# Reading an Interface on a PadR-Family Regulator, One Candidate at a Time

A single tryptophan stands out on this target: a broad aromatic surface on a strand, with lysines and an arginine on the strands around it. The target is a PadR family transcriptional regulator from Bacillales, a family of DNA-binding proteins. The binder is a 64-residue minibinder. Every structure and outcome described here comes from a structure prediction model; nothing was measured in an assay.

Target sequence: MDKEMMKGSIDLLILALLAQEDMYGYDIAKRIKKESNHLYKMSEGTLYPALKRLEGKGYLVSYWQETKAGKKRKYYSLTENGKELYKQKVEEWQKVNALVVRVTTRGRLLV

Starting binder sequence: SRKKAIIEALTKEFNAYVEAKRAEAKRRKAAGESEEEVEEELFEVIDEARFILQFKVGEVEDLQ

The tryptophan is Trp64. Near it lie Lys71, Lys72, Arg73 and Lys74, while the helical part of the site offers Tyr26, Leu47 and Tyr48, with Lys30, Lys52 and one acid, Glu44.

The starting binder met this surface with its second helix. Its Phe51 and Phe55 supplied nonpolar contact, the first against target Leu47, Tyr48 and neighbors, the second against Tyr26, Ala29, Ser43 and Glu44. Around them, acidic side chains faced target bases: Asp47 paired with Lys52 and Lys74, Glu59 with Lys41, Glu61 with Lys71 and Arg73, and Asp62 with Lys30. This design was the first reference.

## 1. I52E and E59K

Both changes fell on helix 2 of the binder. Ile52 only grazed target Glu44. Glu59 lay against target Tyr26 and formed a salt bridge with Lys41, though it also sat near the like-charged Glu44. The candidate was predicted to bind more weakly, and the reference stayed. The model gave no reliable placement, so no new contacts can be read. A likely factor is charge: Lys59 would face Lys41 with the same sign, and Glu52 would do likewise with Glu44.

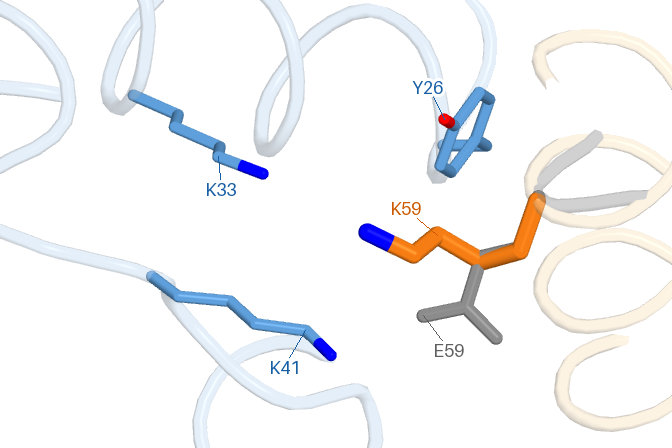
E59K laid onto the earlier pose, with the old side chain in gray, the new one in orange and target Tyr26, Lys33 and Lys41 in blue. Only one of the repeated predictions is pictured each time, with dashes for its possible hydrogen bonds; the discussion ignores those that don't recur across predictions.

## 2. E37V and F55M

Glu37, on helix 2, had no steady contact with the target. Phe55 sat against target Tyr26, Ala29, Ser43 and Glu44. Predicted affinity was essentially unchanged, so the reference was kept. Val37 still touched nothing steadily, while Met55 reached Gly25, Tyr26, Ala29, Glu44 and Leu47. Methionine is also large and nonpolar, which probably let it stand in for phenylalanine here.

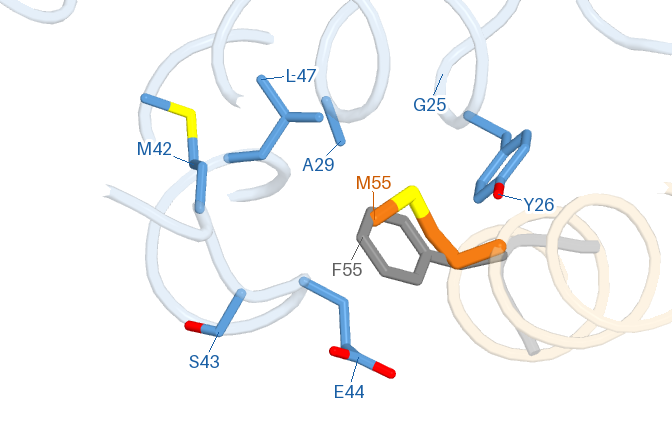
F55M beside target Gly25, Tyr26, Ala29, Met42, Ser43, Glu44 and Leu47.

## 3. E48R and R50Q

Glu48 lay against target Tyr48, and its backbone made a hydrogen bond to that same tyrosine. Arg50 rested on target Trp64. With both replaced, predicted binding improved, and this candidate became the new reference. Arg48 kept the backbone hydrogen bond and the contact with Tyr48, and Gln50 still covered Trp64. Since the listed contacts were of the same kind before and after, they don't explain the gain, nor do they show which change mattered.

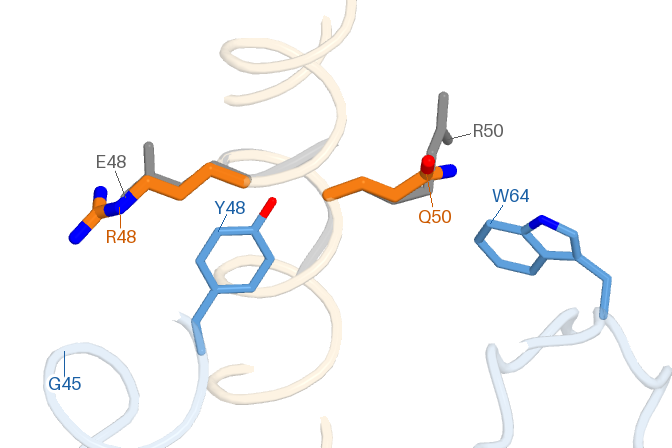
E48R and R50Q near target Gly45, Tyr48 and Trp64.

## 4. L10I and F55M

Leu10, on helix 1, made no steady target contact; Phe55 held its place against target Tyr26, Ala29, Ser43 and Glu44. This time the candidate was predicted to bind more weakly than the reference, which stayed. Ile10 remained out of contact. Met55 touched only Tyr26 and Ala29, although Arg48 gained a salt bridge with target Glu44 and Ile52 now lay against that residue. The reduced contact at position 55 may have contributed, but L10I came with it.

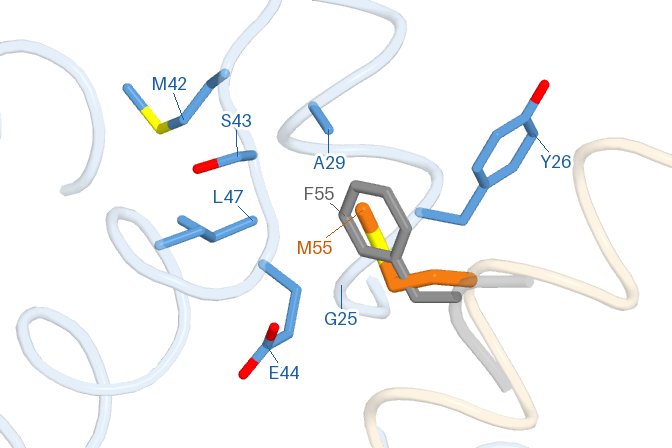
F55M in the newer reference, with target Gly25, Tyr26, Ala29, Met42, Ser43, Glu44 and Leu47.

## 5. I52T and K56Q

Ile52 and Lys56, both on helix 2, each made only slight contact with target Glu44. Predicted affinity fell by a large margin, and the reference held. No trustworthy pose was available for the candidate. Contacts this slight don't account for so large a loss.

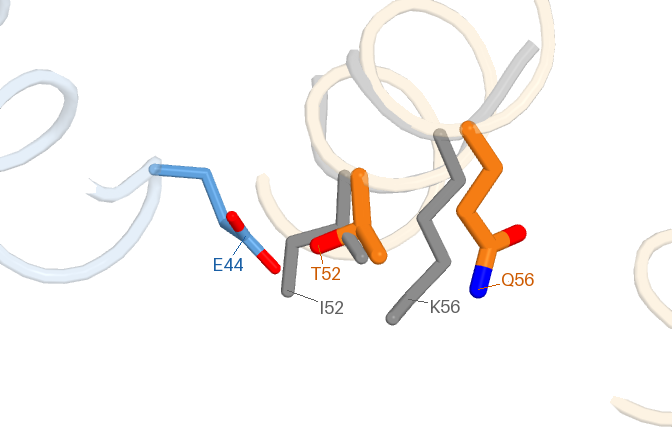
I52T and K56Q near target Glu44.

## 6. D47Q and I52K

Asp47 was busy: a hydrogen bond and close contact with target Tyr48, plus salt bridges with Lys52 and Lys74. Ile52 again only brushed target Glu44. The pair reduced predicted binding, leaving the reference in place. Gln47 kept just a hydrogen bond to Lys74, and Arg48 lost its backbone hydrogen bond to Tyr48. Lys52 of the binder now lay against target Glu44, and the binder's own Glu44 gained contacts with target Tyr48 and Lys52. Glutamine carries no charge, so the loss of Asp47's salt bridges probably outweighed these gains.

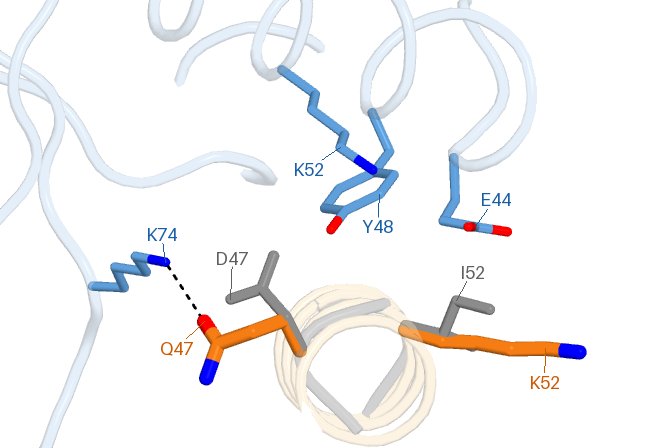
D47Q and I52K with target Glu44, Tyr48, Lys52 and Lys74.

## 7. R48Y and D62W

Arg48 met target Tyr48 through both its backbone hydrogen bond and its side chain. Asp62, near the end of helix 2, hydrogen-bonded to target Tyr26, lay against it, and paired with Lys30. The candidate was predicted to bind far more weakly, so the reference was retained. Its pose was too uncertain to show new contacts. One plausible cause is that tryptophan has no negative charge to offer Lys30, though R48Y may share the blame.

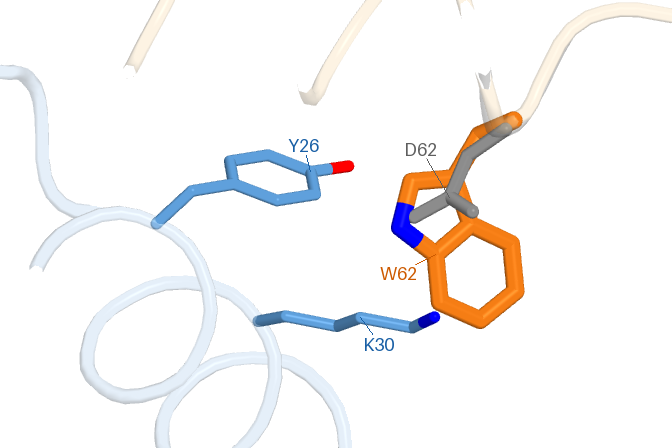
D62W laid onto the earlier pose, near target Tyr26 and Lys30.

## 8. D47L and E59L

Here two acids gave way to leucine. Asp47 contacted target Tyr48 and paired with Lys52 and Lys74; Glu59 paired with Lys41 and lay against Tyr26. Predicted affinity dropped steeply, and the reference didn't change. The model settled on no dependable pose. Leucine cannot form a salt bridge, so leaving these lysines without partners is a likely reason.

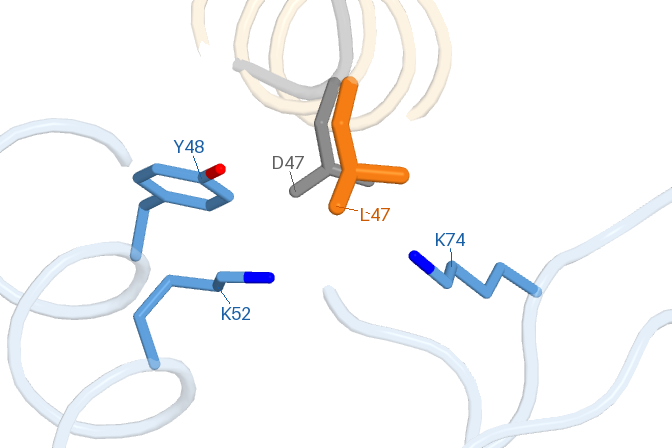
D47L laid onto the earlier pose, with target Tyr48, Lys52 and Lys74.

## 9. R48I and E61N

Arg48 was in contact with target Tyr48, and Glu61 formed salt bridges with target Lys71 and Arg73. Together the changes brought a large fall in predicted binding, and the reference stood. New contacts could not be read with confidence. Asparagine is polar but uncharged, so it would lose both salt bridges; whether that or R48I weighed more is unknown.

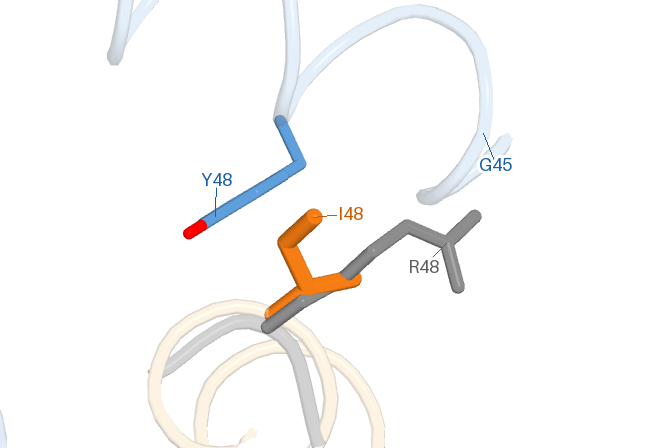
R48I laid onto the earlier pose, beside target Gly45 and Tyr48.

## 10. D47S and F55L

The first change touched the acid facing target Tyr48, Lys52 and Lys74; the second, the phenylalanine against Tyr26, Ala29, Ser43 and Glu44. The result was a much weaker predicted binder, and the reference was kept. No firm pose emerged. Serine has no charge for the lysines, and leucine has no aromatic ring, so either loss could have contributed.

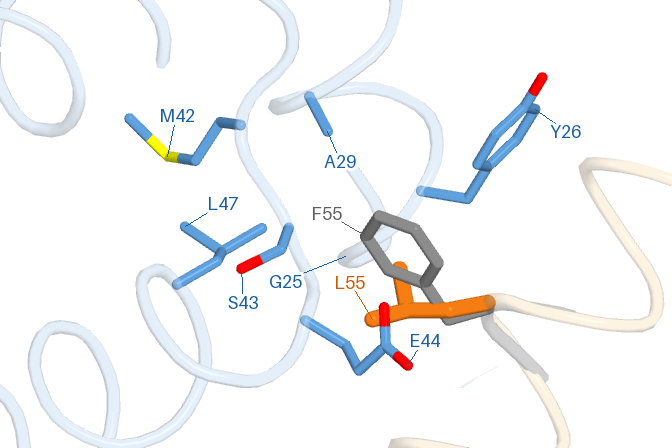
F55L laid onto the earlier pose, with target Gly25, Tyr26, Ala29, Met42, Ser43, Glu44 and Leu47.

## 11. E59S and E61G

Glu59 paired with target Lys41 and lay against Tyr26, while Glu61 paired with Lys71 and Arg73. Without them, predicted affinity was far lower, and the reference remained. The candidate's placement was unreliable. Neither serine nor glycine has a charged side chain, so the likely cost was the salt bridges to three basic residues.

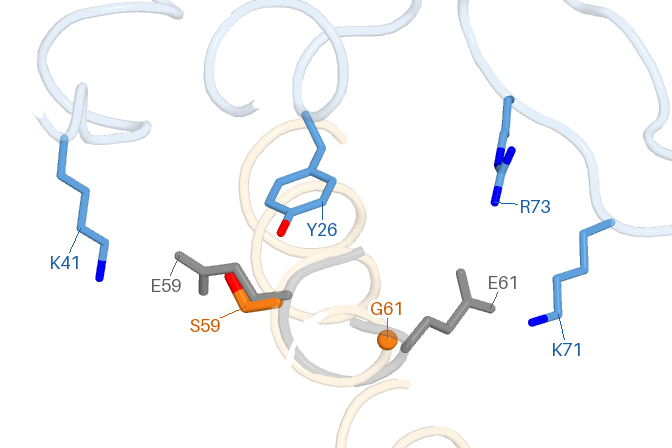
E59S and E61G laid onto the earlier pose, near target Tyr26, Lys41, Lys71 and Arg73.

## 12. Q54M and F55V

In the reference, the side chain of Gln54 lay against target Arg73 and hydrogen-bonded to the backbone of Lys74. Its neighbor Phe55 covered target Tyr26, Ala29, Ser43 and Glu44. The candidate was predicted to bind much more weakly and wasn't carried forward. Again the pose was uncertain. Methionine is a poor substitute for glutamine's hydrogen bonding, and valine is much smaller than phenylalanine; both may have hurt.

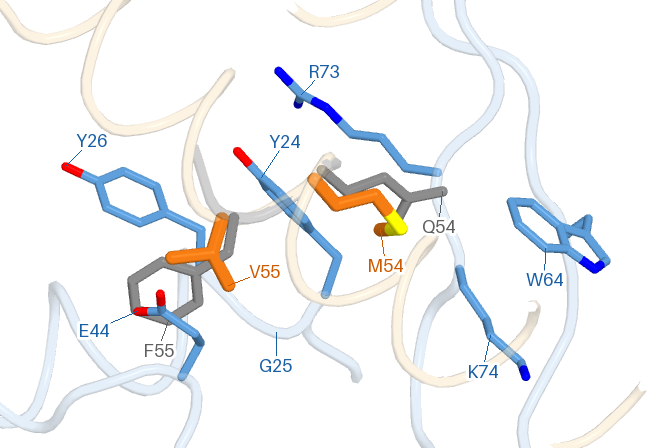
Q54M and F55V laid onto the earlier pose, with target Tyr24, Gly25, Tyr26, Glu44, Trp64, Arg73 and Lys74.

## 13. F43D and Q54E

Phe43, on helix 2, had no steady target contact. Gln54 lay against target Arg73 and hydrogen-bonded to the Lys74 backbone. Predicted affinity rose, making this candidate the new reference. Asp43 still touched nothing steadily, and Glu54 kept both of the contacts glutamine had made. A negative charge beside Arg73 and the nearby lysines is a reasonable explanation, but F43D cannot be ruled out as a contributor.

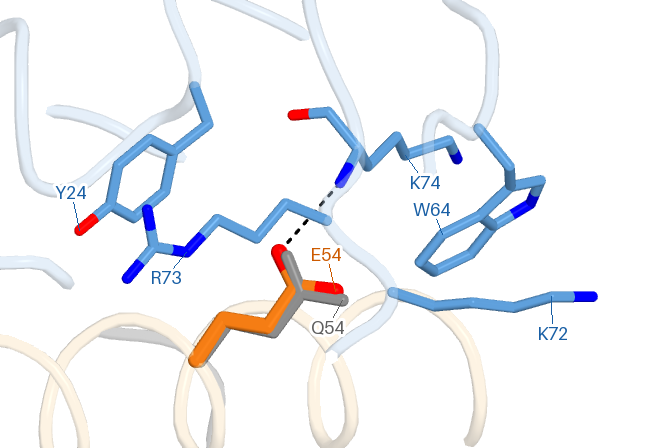
Q54E among target Tyr24, Trp64, Lys72, Arg73 and Lys74.

## 14. V45T and F55M

Val45 made no steady contact with the target. Phe55 in this reference touched Gly25 as well as Tyr26, Ala29, Ser43 and Glu44. Predicted binding was sharply reduced, and the reference stayed. No pose could be trusted. F55M had been nearly neutral beside E37V, so it alone may not explain the drop, and the contacts don't settle the matter.

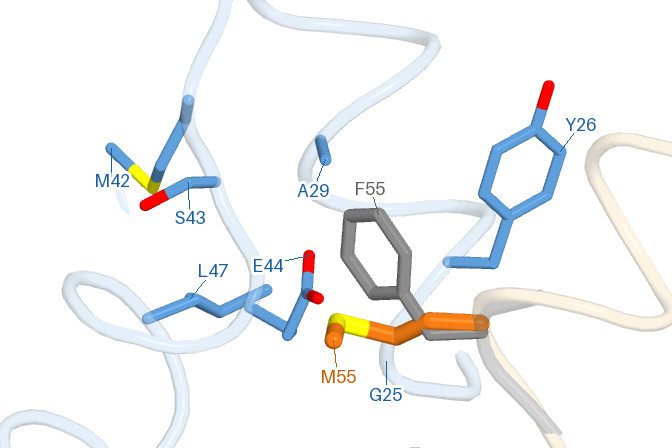
F55M laid onto the earlier pose, with target Gly25, Tyr26, Ala29, Met42, Ser43, Glu44 and Leu47.

## 15. K26E and F55M

Lys26, on helix 1, was without a steady target contact; Phe55 had the same surroundings as before. The candidate was predicted to be a far weaker binder, so the reference held. With no confident placement, the contacts cannot say how much came from reversing the charge at position 26 and how much from methionine.

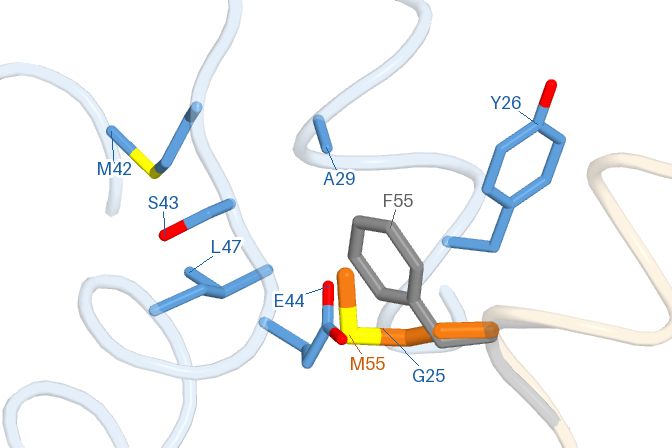
F55M laid onto the earlier pose, near target Gly25, Tyr26, Ala29, Met42, Ser43, Glu44 and Leu47.

## 16. E54F and V57L

Glu54 lay against target Arg73 and hydrogen-bonded to the Lys74 backbone, while Val57 only skimmed Lys71. The two changes lowered predicted affinity, and the reference was unchanged. Phe54 reached Trp64 and Arg73 but lost the hydrogen bond; Leu57 had no steady contact. Aromatic contact with Trp64 apparently didn't make up for the missing charge and hydrogen bond.

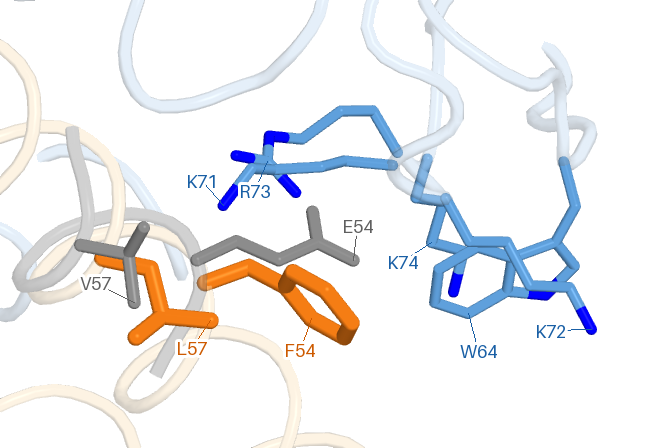
E54F and V57L with target Trp64, Lys71, Lys72, Arg73 and Lys74.

## 17. T11E and E39Q

Neither Thr11, on helix 1, nor Glu39, on helix 2, had a steady target contact. The candidate was predicted to bind more tightly and became the new reference. Glu11 formed a salt bridge with target Lys71, while Glu61 gave up its own bridge to Lys71 and kept Arg73. Gln39 stayed out of contact. The opposite charges of Glu11 and Lys71 probably helped, though E39Q was not tested apart.

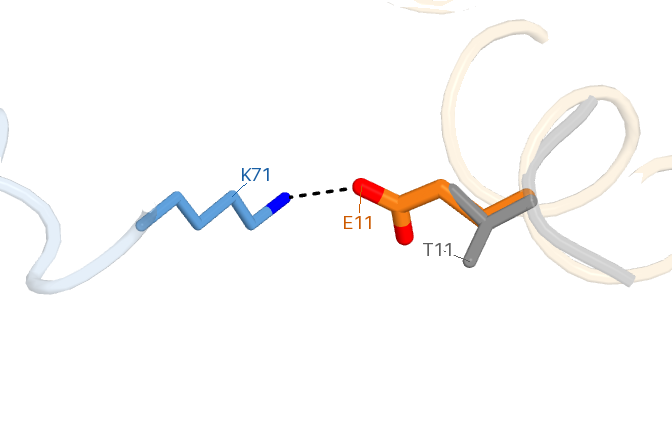
T11E beside target Lys71.

## The best design

The best design was this last reference, carrying T11E, E39Q, F43D, E48R, R50Q and Q54E. Its predicted affinity was far better than the start's, and its modelled interface was confident.

Final binder sequence: SRKKAIIEALEKEFNAYVEAKRAEAKRRKAAGESEEEVQEELDEVIDRAQFILEFKVGEVEDLQ

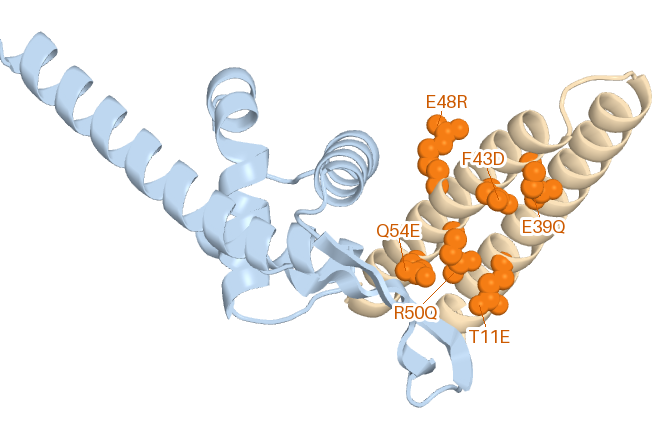
The whole final complex, with the target in pale blue, the binder in pale orange and the side chains that differ from the start as orange spheres.

## What this target wants from a binder

The predictions favor acids facing the target's bases. Asp47 serves Lys52 and Lys74, Glu59 serves Lys41, Glu61 serves Arg73, and Asp62 serves Lys30. Every replacement tried at these four positions accompanied a predicted loss, though always alongside another change. Glu11 and Glu54 extend the pattern toward Lys71 and Arg73, and position 54 also favors a side chain that can hydrogen-bond to the Lys74 backbone.

Between the charges, the site favors large nonpolar side chains. Phe55 is the safest choice against Tyr26 and Ala29: methionine was neutral once but accompanied losses elsewhere, as did leucine and valine. Phe51, against Leu47 and Tyr48, was never varied. Arg48 against Tyr48 and Gln50 against Trp64 arrived together, so their separate value is unknown.

What to avoid, on these predictions, is uncharged or basic replacements for the pairing acids, and casual changes at Ile52, where glutamate, threonine and lysine all accompanied losses despite its slight contact.